The starting design is a 67-residue minibinder that lies along an exposed strand of its target, a GAE domain-containing protein from Dothideomycetidae fungi.

Target sequence, possibly one domain of the protein: MADAQSNGNGPPATAPAQAPAGAAGGGDDEWEFSSSLPDQPTELTVTNSRIKTVFSVHRENDEIVISSRISNNTAQAISDLTFQLAVTKGLSLHLQPQSSRSLAPSQSNGITQTIRLQGVERGKGNGVKLRWRAGYSIAGVGMNEQGEIVGLGVL

Starting binder: LTEAEYRKLSRYLLRRYGLDPDEEFLPFFNYEPDEDGKGIVFSYYDFNDGSEKTIYLTYEQIERILQ

Predicted structure:
């Protein structure tokens, strides 16, 4: 008798073996010495859906500098990606050009962009509010993701 | 574009096209050179009507604006 309905849901596997074995560090660096241990991690995961967008945030003089990295979480190519921002009135922002508008299937960090924000007083980065939007295409079908970021950290 | 050029062009575009963002947020332009190398395509997203808008300026137009 064919009772073909398997109730095997997705695996509830929970045994993470995350320790990368072997000597750490490897020869992939010319060893940048950082004299400042980061006071706080300043990375923000902006979104993690079909695309993953991460901001790395720091201050340079009077500017907050955001290094944006976009990855493709799908097994399909992404094209025509445009990342767009709006910020609380009173602040000034420069969206420097994206490095690319496309992402290969599963490509990590394939689109990068530098974003410079002025007008935020030192220590007031958690008062910054941004709206973002990413428009892109998969197989000719237009996609749209958007959201808000409330706070960039104490900067 | 330099920071000063970007700021000046952004102010121009907001005024010229009557783009009054909502009361709380100000959108900023993404930009890239066009394929023919004759100008720059600016884009922004209007969160009020949910559409992407684009504006094309030739390098001659940009030069005049920045004078």
């Amino acid at each position: 008798m064919a009772d073909a309905q398997s109730n095997g849901n997705g695996p509830p596997a929970t045994a993470p073996a995350q320790a990368p074995a072997g000597a750490a560090g490897g020869g992939d660096d010319e060893w940048e010495f950082s004299s400042s241990l980061p006071d706080q991690p300043t990375e923000l995961t902006v979104t993690n859906s079909r695309i993953k967008t991460v901001f790395s945030v720091h201050r340079e003089n009077d500017e907050i500098v955001i290094s944006s990295r976009i990855s493709n979480n799908t097994a399909q190519a992404i094209s025509d990606l445009t990342f767009q921002l709006a910020v609380t009135k009173g602040l000034s922002l420069h969206l420097q050009p994206q490095s690319s508008r496309s992402l290969a299937p599963s490509q990590s960090n394939g689109i990068t962009q530098t974003i410079r924000l002025q007008g935020v007083e030192r220590g007031k980065g958690n008062g910054v509010k941004l709206r973002w939007r990413a428009g892109y295409s998969i197989a000719g079908v237009g996609m749209n993701e958007q959201g808000e970021i409330v706070g960039l950290g104490v900067l | 574009l330099t920071e000063a050029e970007y700021r000046k062009l952004s102010r121009y575009l907001l005024r010229r096209y009557g783009l009054d963002p909502d009361e709380e947020f100000l959108p900023f332009f993404n930009y890239e050179p066009d394929e023919d190398g004759k100008g720059i395509v600016f884009s922004y997203y209007d969160f009020n009507d949910g559409s992407e808008k684009t504006i094309y300026l030739t390098y001659e137009q940009i030069e005049r604006i920045l004078q």

Binder E24, L26 and F28 pair backbone to backbone with target K89, V87 and L85. Binder F25 and F47 cover the neighboring surface around target A86 and R131, while the binder's first helix and Y31 meet target H94.

Every structure and every binding outcome here comes from a prediction model, not from measurement. Each mutant is built on, and compared with, the best design so far, called the incumbent. Mutations always name binder residues.

## Mutant 1: F28Q

F28Q is expected to help. In this binder loop, phenylalanine rests against target V87, S92 and L93. Glutamine keeps the backbone bond to L85 and lies against L85, V87 and L93, so a slimmer, flexible side chain may suit this strand edge better than a ring. The mutant becomes the incumbent.

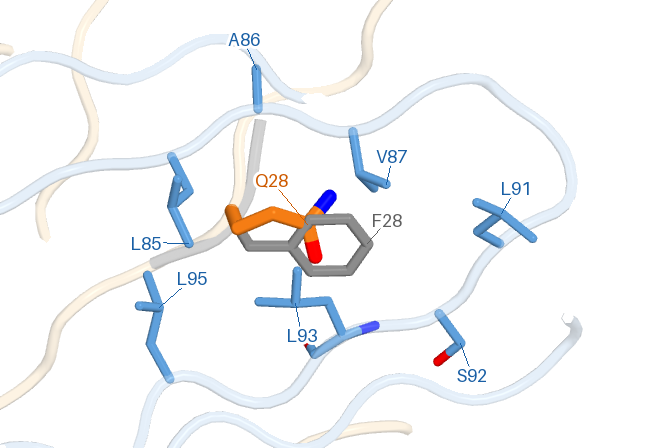
F28Q beside target L85, V87, S92 and L93, with the old side chain gray, the new one orange and target residues blue. Throughout, dashed lines are the polar contacts of just the one model drawn; a bond that most other predictions lack is treated as absent in the text.

## Mutant 2: E24Y + Y45Q

E24Y + Y45Q is expected to hurt badly. Position 24 keeps its backbone bond to target K89 but loses its salt bridge to K129. On the binder's third strand, Y45 had covered target Q84 and R133, whereas glutamine offers only a backbone hydrogen bond to Q84. Either loss could matter, and neither mutation is kept.

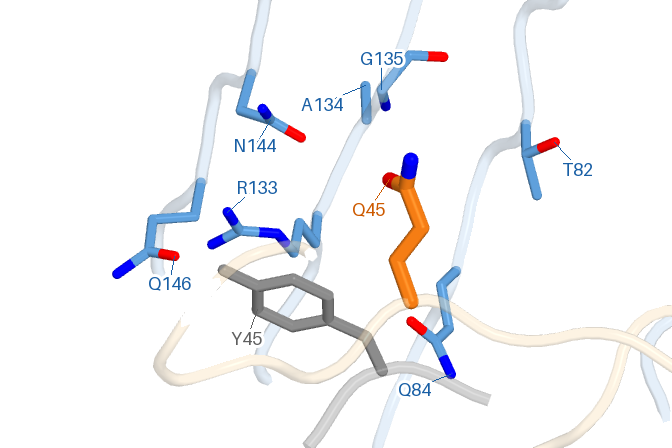
Y45Q near target Q84, R133 and Q146.

## Mutant 3: R7S

With R7S, binding is expected to stay about the same. In the binder's helix, arginine forms a salt bridge with target E63, hydrogen-bonds to S92 and leans on Q118. Serine makes no lasting contact, so the contacts do not explain the tie. A well-connected residue can still be dispensable. The incumbent retains R7.

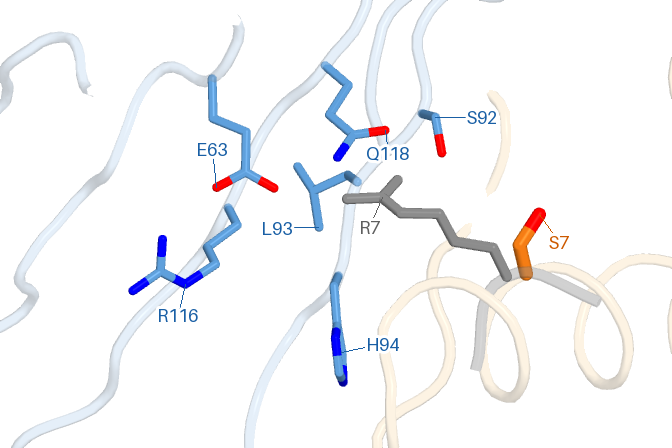
R7S near target E63, S92 and Q118.

## Mutant 4: P21N + E52K

P21N + E52K is expected to hurt. Binder loop position 21 loses its backbone hydrogen bond to target K89. On the fourth strand, lysine 52 trades a salt bridge with target R133 and a hydrogen bond to Q84 for contacts with T82 and Q84. It also brings positive charge close to target R101, a plausible penalty. The pair is dropped.

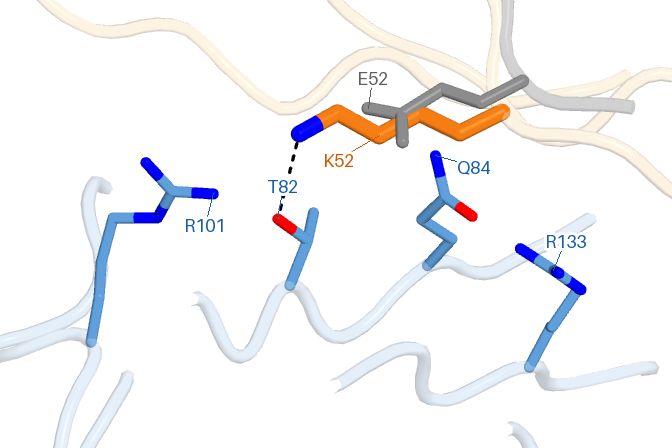
E52K among target T82, Q84, R101 and R133.

## Mutant 5: Y31R + F47Y

A large loss is expected from Y31R + F47Y. On the binder's second strand, arginine 31 still touches target P97 but lacks tyrosine's hydrogen bond to H94. In the loop, tyrosine 47 stays on target A86 and R131 and bonds to the W132 backbone, but gives up phenylalanine's close fit against W132 and R133. Both sites change, so the blame cannot be assigned. The incumbent stands.

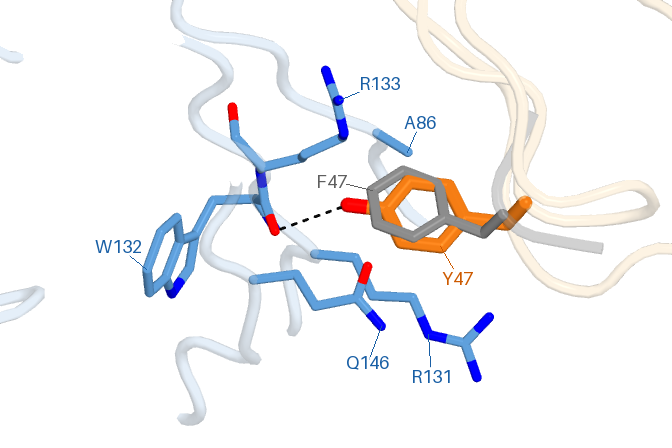
F47Y beside target A86, R131, W132 and R133.

## Mutant 6: F25Y + P27V

F25Y + P27V is expected to hurt severely. The model can no longer place the binder reliably, leaving no new contacts to read. Both positions lie in the binder's pairing strand, where F25 nestles among target A86 to T88 and K129 to R131, and P27 only grazes L85 and A86. An added hydroxyl or the loss of proline's backbone constraint might be responsible. Neither is carried forward.

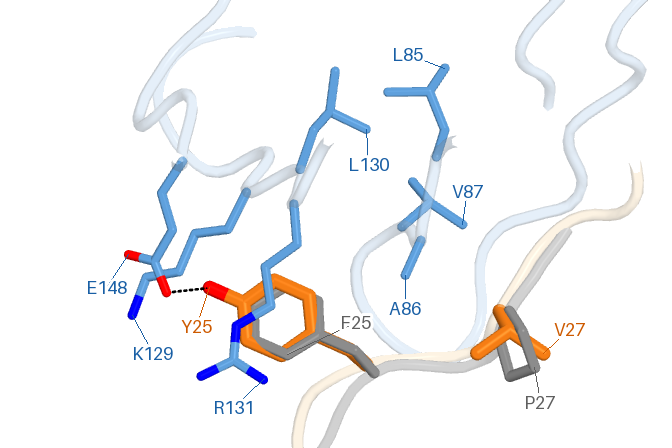
F25Y + P27V near target L85 to V87 and K129 to R131.

## Mutant 7: E24D + F47M

The pair E24D + F47M is expected to hurt. The shorter aspartate keeps the backbone bond to target K89 but not the salt bridge to K129. Methionine 47 touches target A86 and R131 without reaching W132 or R133, although binder Y45 picks up R131 and W132. A flexible chain may be a poor substitute for a flat ring here. The mutant is set aside.

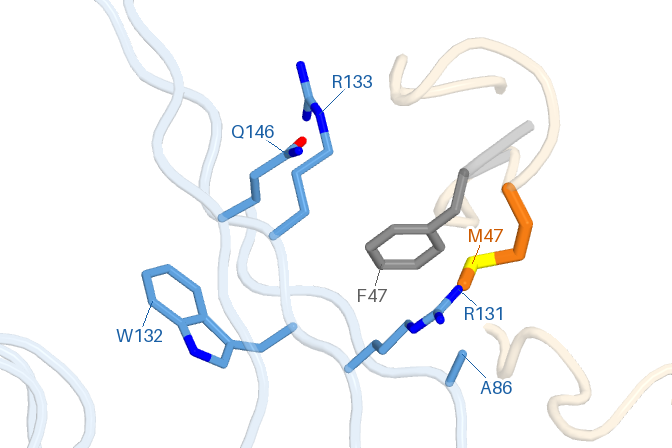
F47M beside target A86, R131, W132 and R133.

## Mutant 8: Y6R + Y44Q

Y6R + Y44Q is expected to hurt a great deal. Arginine 6 meets target H94 as tyrosine did, and position 44 merely brushes Q84 in either form, so these contacts explain little. Elsewhere, binder E3 no longer rests on H94 and R7 loses a hydrogen bond to S92. The tyrosines may help hold the binder in shape, and both stay.

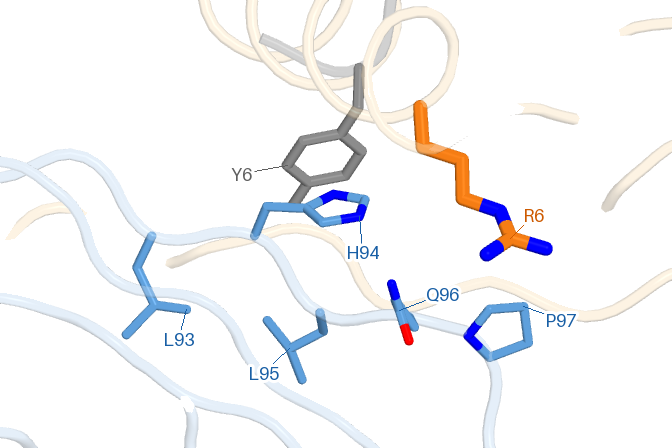
Y6R near target L93, H94 and P97.

## Mutant 9: Y6N + Y31W

For Y6N + Y31W, the expected damage is large. Both original tyrosines engage target H94, Y6 by close contact and Y31 by a hydrogen bond. Asparagine offers less surface, while tryptophan is bulkier and has no hydroxyl. These changes may disrupt the shared site, but the mutant's placement is too uncertain to tell. It is discarded.

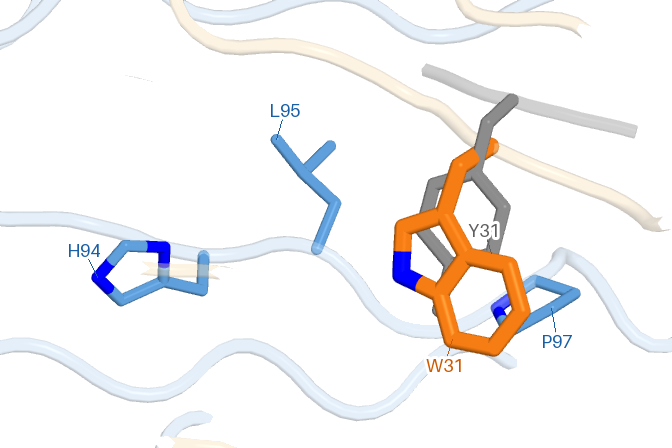
Y31W near target H94, L95 and P97.

## Mutant 10: E3W + Y31N

E3W + Y31N is expected to hurt substantially. In the helix, tryptophan 3 gives up a salt bridge to target R116, bonds to E63 and spreads over S92 to H94 and Q118, while binder R7 loses contacts there. Asparagine 31 exchanges target H94 and P97 for a bond to the L95 backbone. Crowding or the missing tyrosine could outweigh the added surface. The incumbent remains.

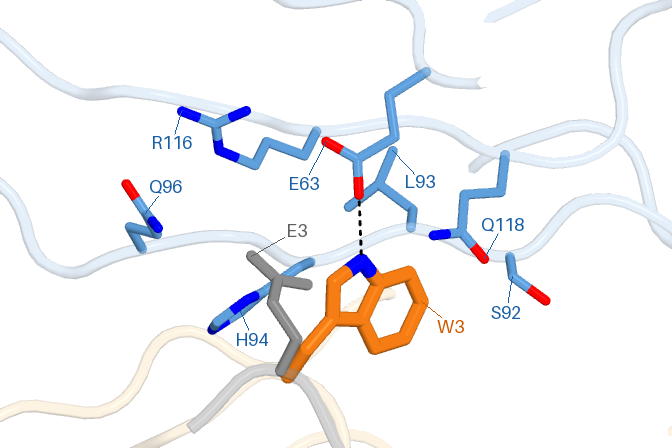
E3W among target E63, S92, H94, R116 and Q118.

## Mutant 11: R7H + F47E

R7H + F47E is expected to hurt. Histidine 7 loses the salt bridge to target E63 but lies along S92 to H94. Glutamate 47 scarcely reaches target R131, and binder E52 lets go of Q84 and R133. Since R7S was tolerated, position 47 is the likelier cause: nearby arginines do not guarantee that an acid can replace a ring. Both mutations are dropped.

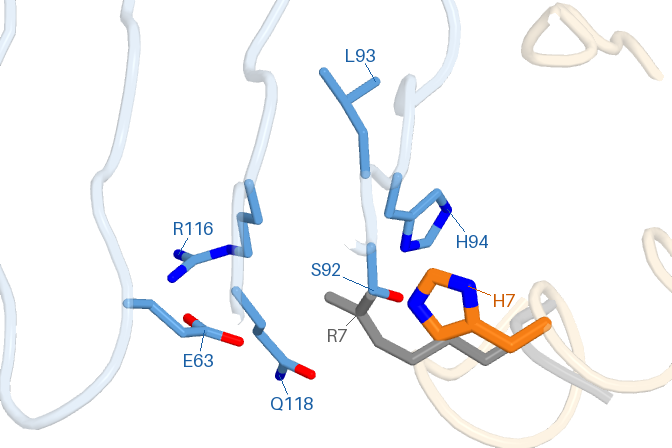
R7H near target E63, S92, L93 and H94.

## Mutant 12: E3S + L26I

E3S + L26I is expected to help. Serine 3 keeps the hydrogen bond to target H94 and, while losing the R116 salt bridge, removes a negative charge from beside target E63. Binder Y6 and R7 now reach target L93. Isoleucine 26 preserves leucine's contacts with target V87 and K89, and its branched side chain generally suits strands. Either could contribute, and both enter the new incumbent.

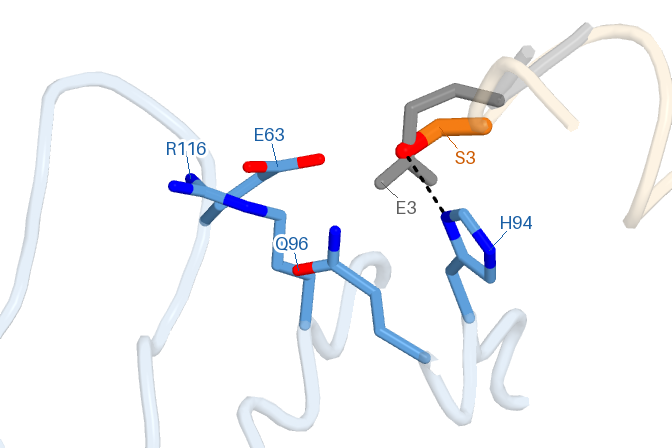
E3S near target E63, H94 and R116.

## Mutant 13: D49N

D49N is expected to make little difference. Neither aspartate nor asparagine at this binder loop position holds a steady contact with the target, which probably explains why removing the charge goes unnoticed. D49 stays.

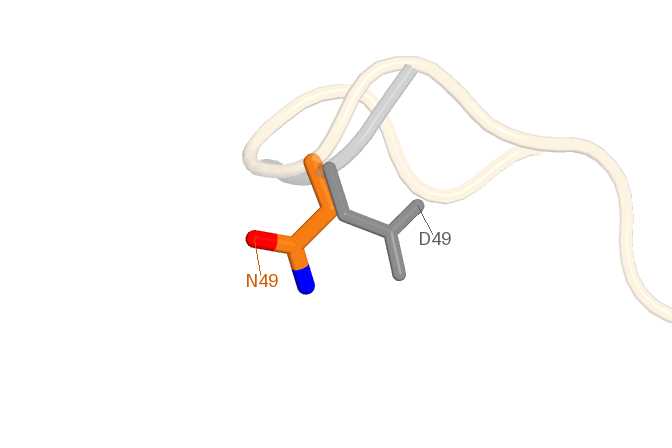
D49N, with no target residue close enough to draw.

## Mutant 14: D34H

No real change is expected from D34H. This binder loop residue also stays clear of the target before and after, so its new shape and charge have no evident partner. The incumbent is unchanged.

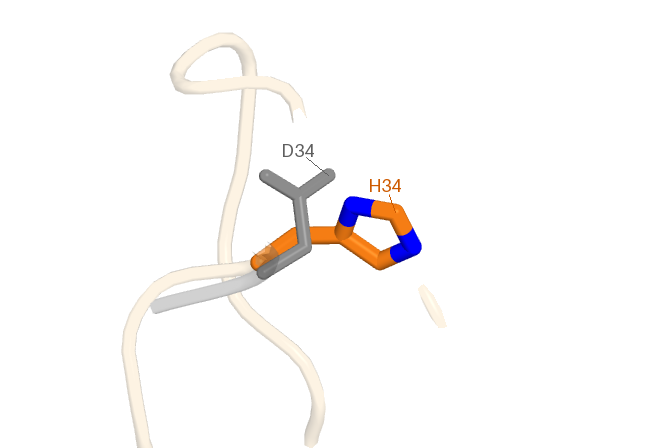
D34H, with no target residue near enough to be shown.

## Mutant 15: E23A + E52T

E23A + E52T is expected to help. Binder loop position 23 only skims target K89 in either form. Threonine 52 replaces the salt bridge to target R133 with a hydrogen bond to Q84. A short, neutral residue that favors strands may fit well here, though the alanine's share cannot be separated. This mutant takes over as incumbent.

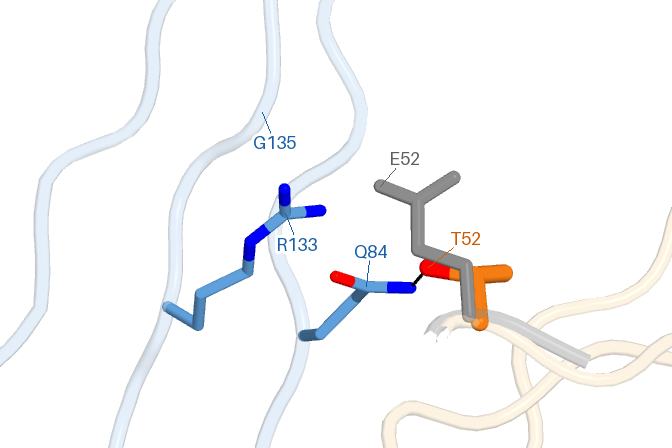
E52T near target Q84 and R133.

## Mutant 16: F25Y

F25Y is expected to leave binding essentially unchanged. Tyrosine keeps the ring's contacts with target A86 to T88 and K129 to R131, and adds a hydrogen bond to E148 without evident benefit. This points to P27V as the trouble in mutant 6, although the background has since changed. F25 is retained.

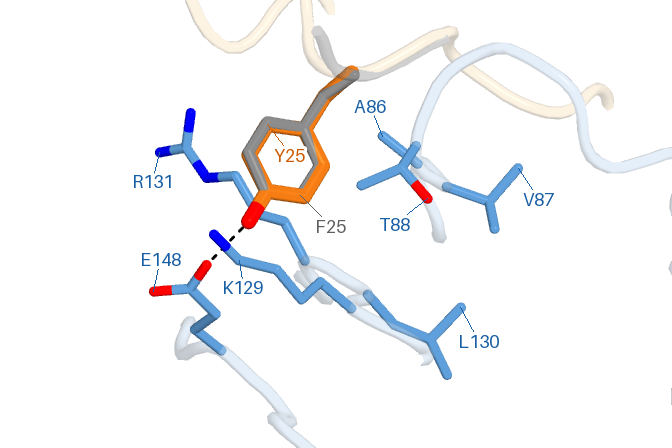
F25Y among target A86, V87, K129, R131 and E148.

## Mutant 17: E32M + T52D

E32M + T52D is expected to hurt considerably. On the binder's second strand, methionine 32 still touches target R101 but cannot form glutamate's salt bridge. Aspartate 52 regains a salt bridge to target R133 and loses the bond to Q84. The R101 pairing may be the more valuable one, or aspartate may suit the strand poorly. Neither is adopted.

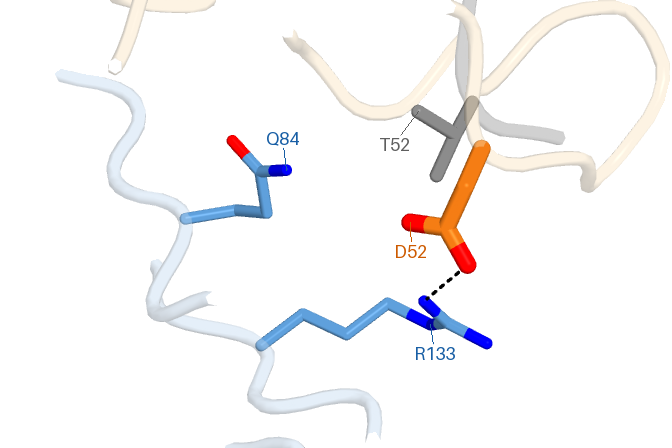
T52D near target Q84 and R133.

## Mutant 18: Y31S + F47I

A steep decline is expected with Y31S + F47I. Serine 31 loses the hydrogen bond to target H94 and hardly reaches P97. Isoleucine 47 makes no steady contact where phenylalanine covered target A86 and R131 to R133, suggesting that hydrophobicity is not enough without the right shape. The incumbent keeps both rings.

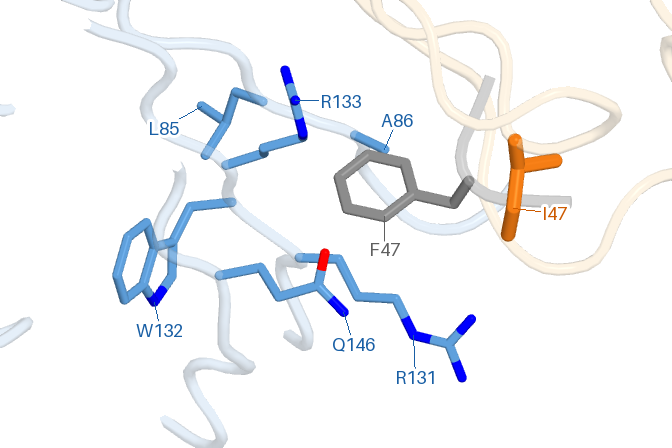
F47I near target A86, R131, W132 and R133.

## Mutant 19: D22E + E24R

D22E + E24R is expected to be roughly neutral. In the binder loop, glutamate 22 exchanges a backbone hydrogen bond to target K89 for a salt bridge with it. Position 24 keeps its backbone pairing with K89 despite the charge reversal, so its main chain seems to matter more than its charge. The incumbent holds.

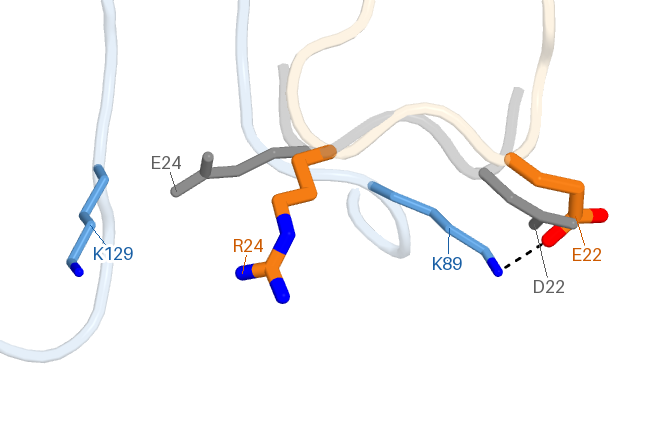
D22E + E24R near target K89 and K129.

## The resulting design

The best design overall is mutant 15, which carries E3S + E23A + L26I + F28Q + E52T. It is predicted to bind far better than the start, and its interface is modelled with confidence.

Final binder: LTSAEYRKLSRYLLRRYGLDPDAEFIPQFNYEPDEDGKGIVFSYYDFNDGSTKTIYLTYEQIERILQ

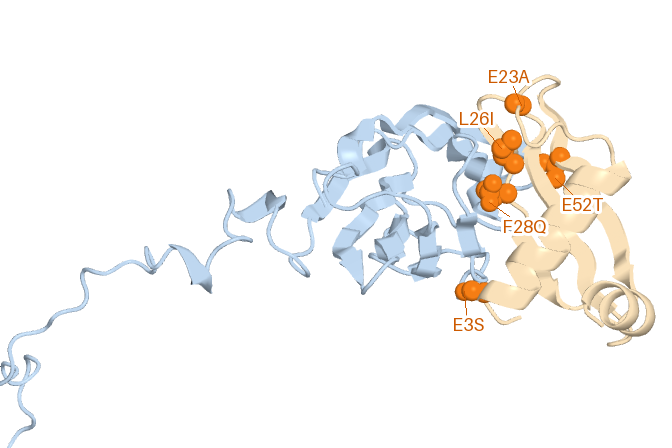
The final complex, with the target pale blue, the binder pale orange and side chains that differ from the start as orange spheres.

## What this target wants

The predictions favor a binder that pairs its backbone with target L85, V87 and K89 through positions 28, 26 and 24. Glutamine is preferred to phenylalanine at 28, isoleucine fits at 26, and proline is best left at 27. Beside this strand, they favor flat rings: phenylalanine or tyrosine at 25, and F47 and Y45 over the target surface around R131 and R133. At target H94, they favor Y6 and Y31, with a small neutral hydrogen-bonding residue at 3. Glutamate at 32 complements target R101, and threonine at 52 suits Q84.

The changes to avoid, on these predictions, are replacing the rings at 6, 31, 45 or 47, adding bulk at 3, and putting a charge at 52. Each was tried only alongside another mutation, so these cautions are inferences, best supported at 31 and 47, where every replacement belongs to a losing mutant. Positions 7, 34 and 49 appear tolerant, and an extra hydrogen bond or salt bridge does not by itself promise better predicted binding.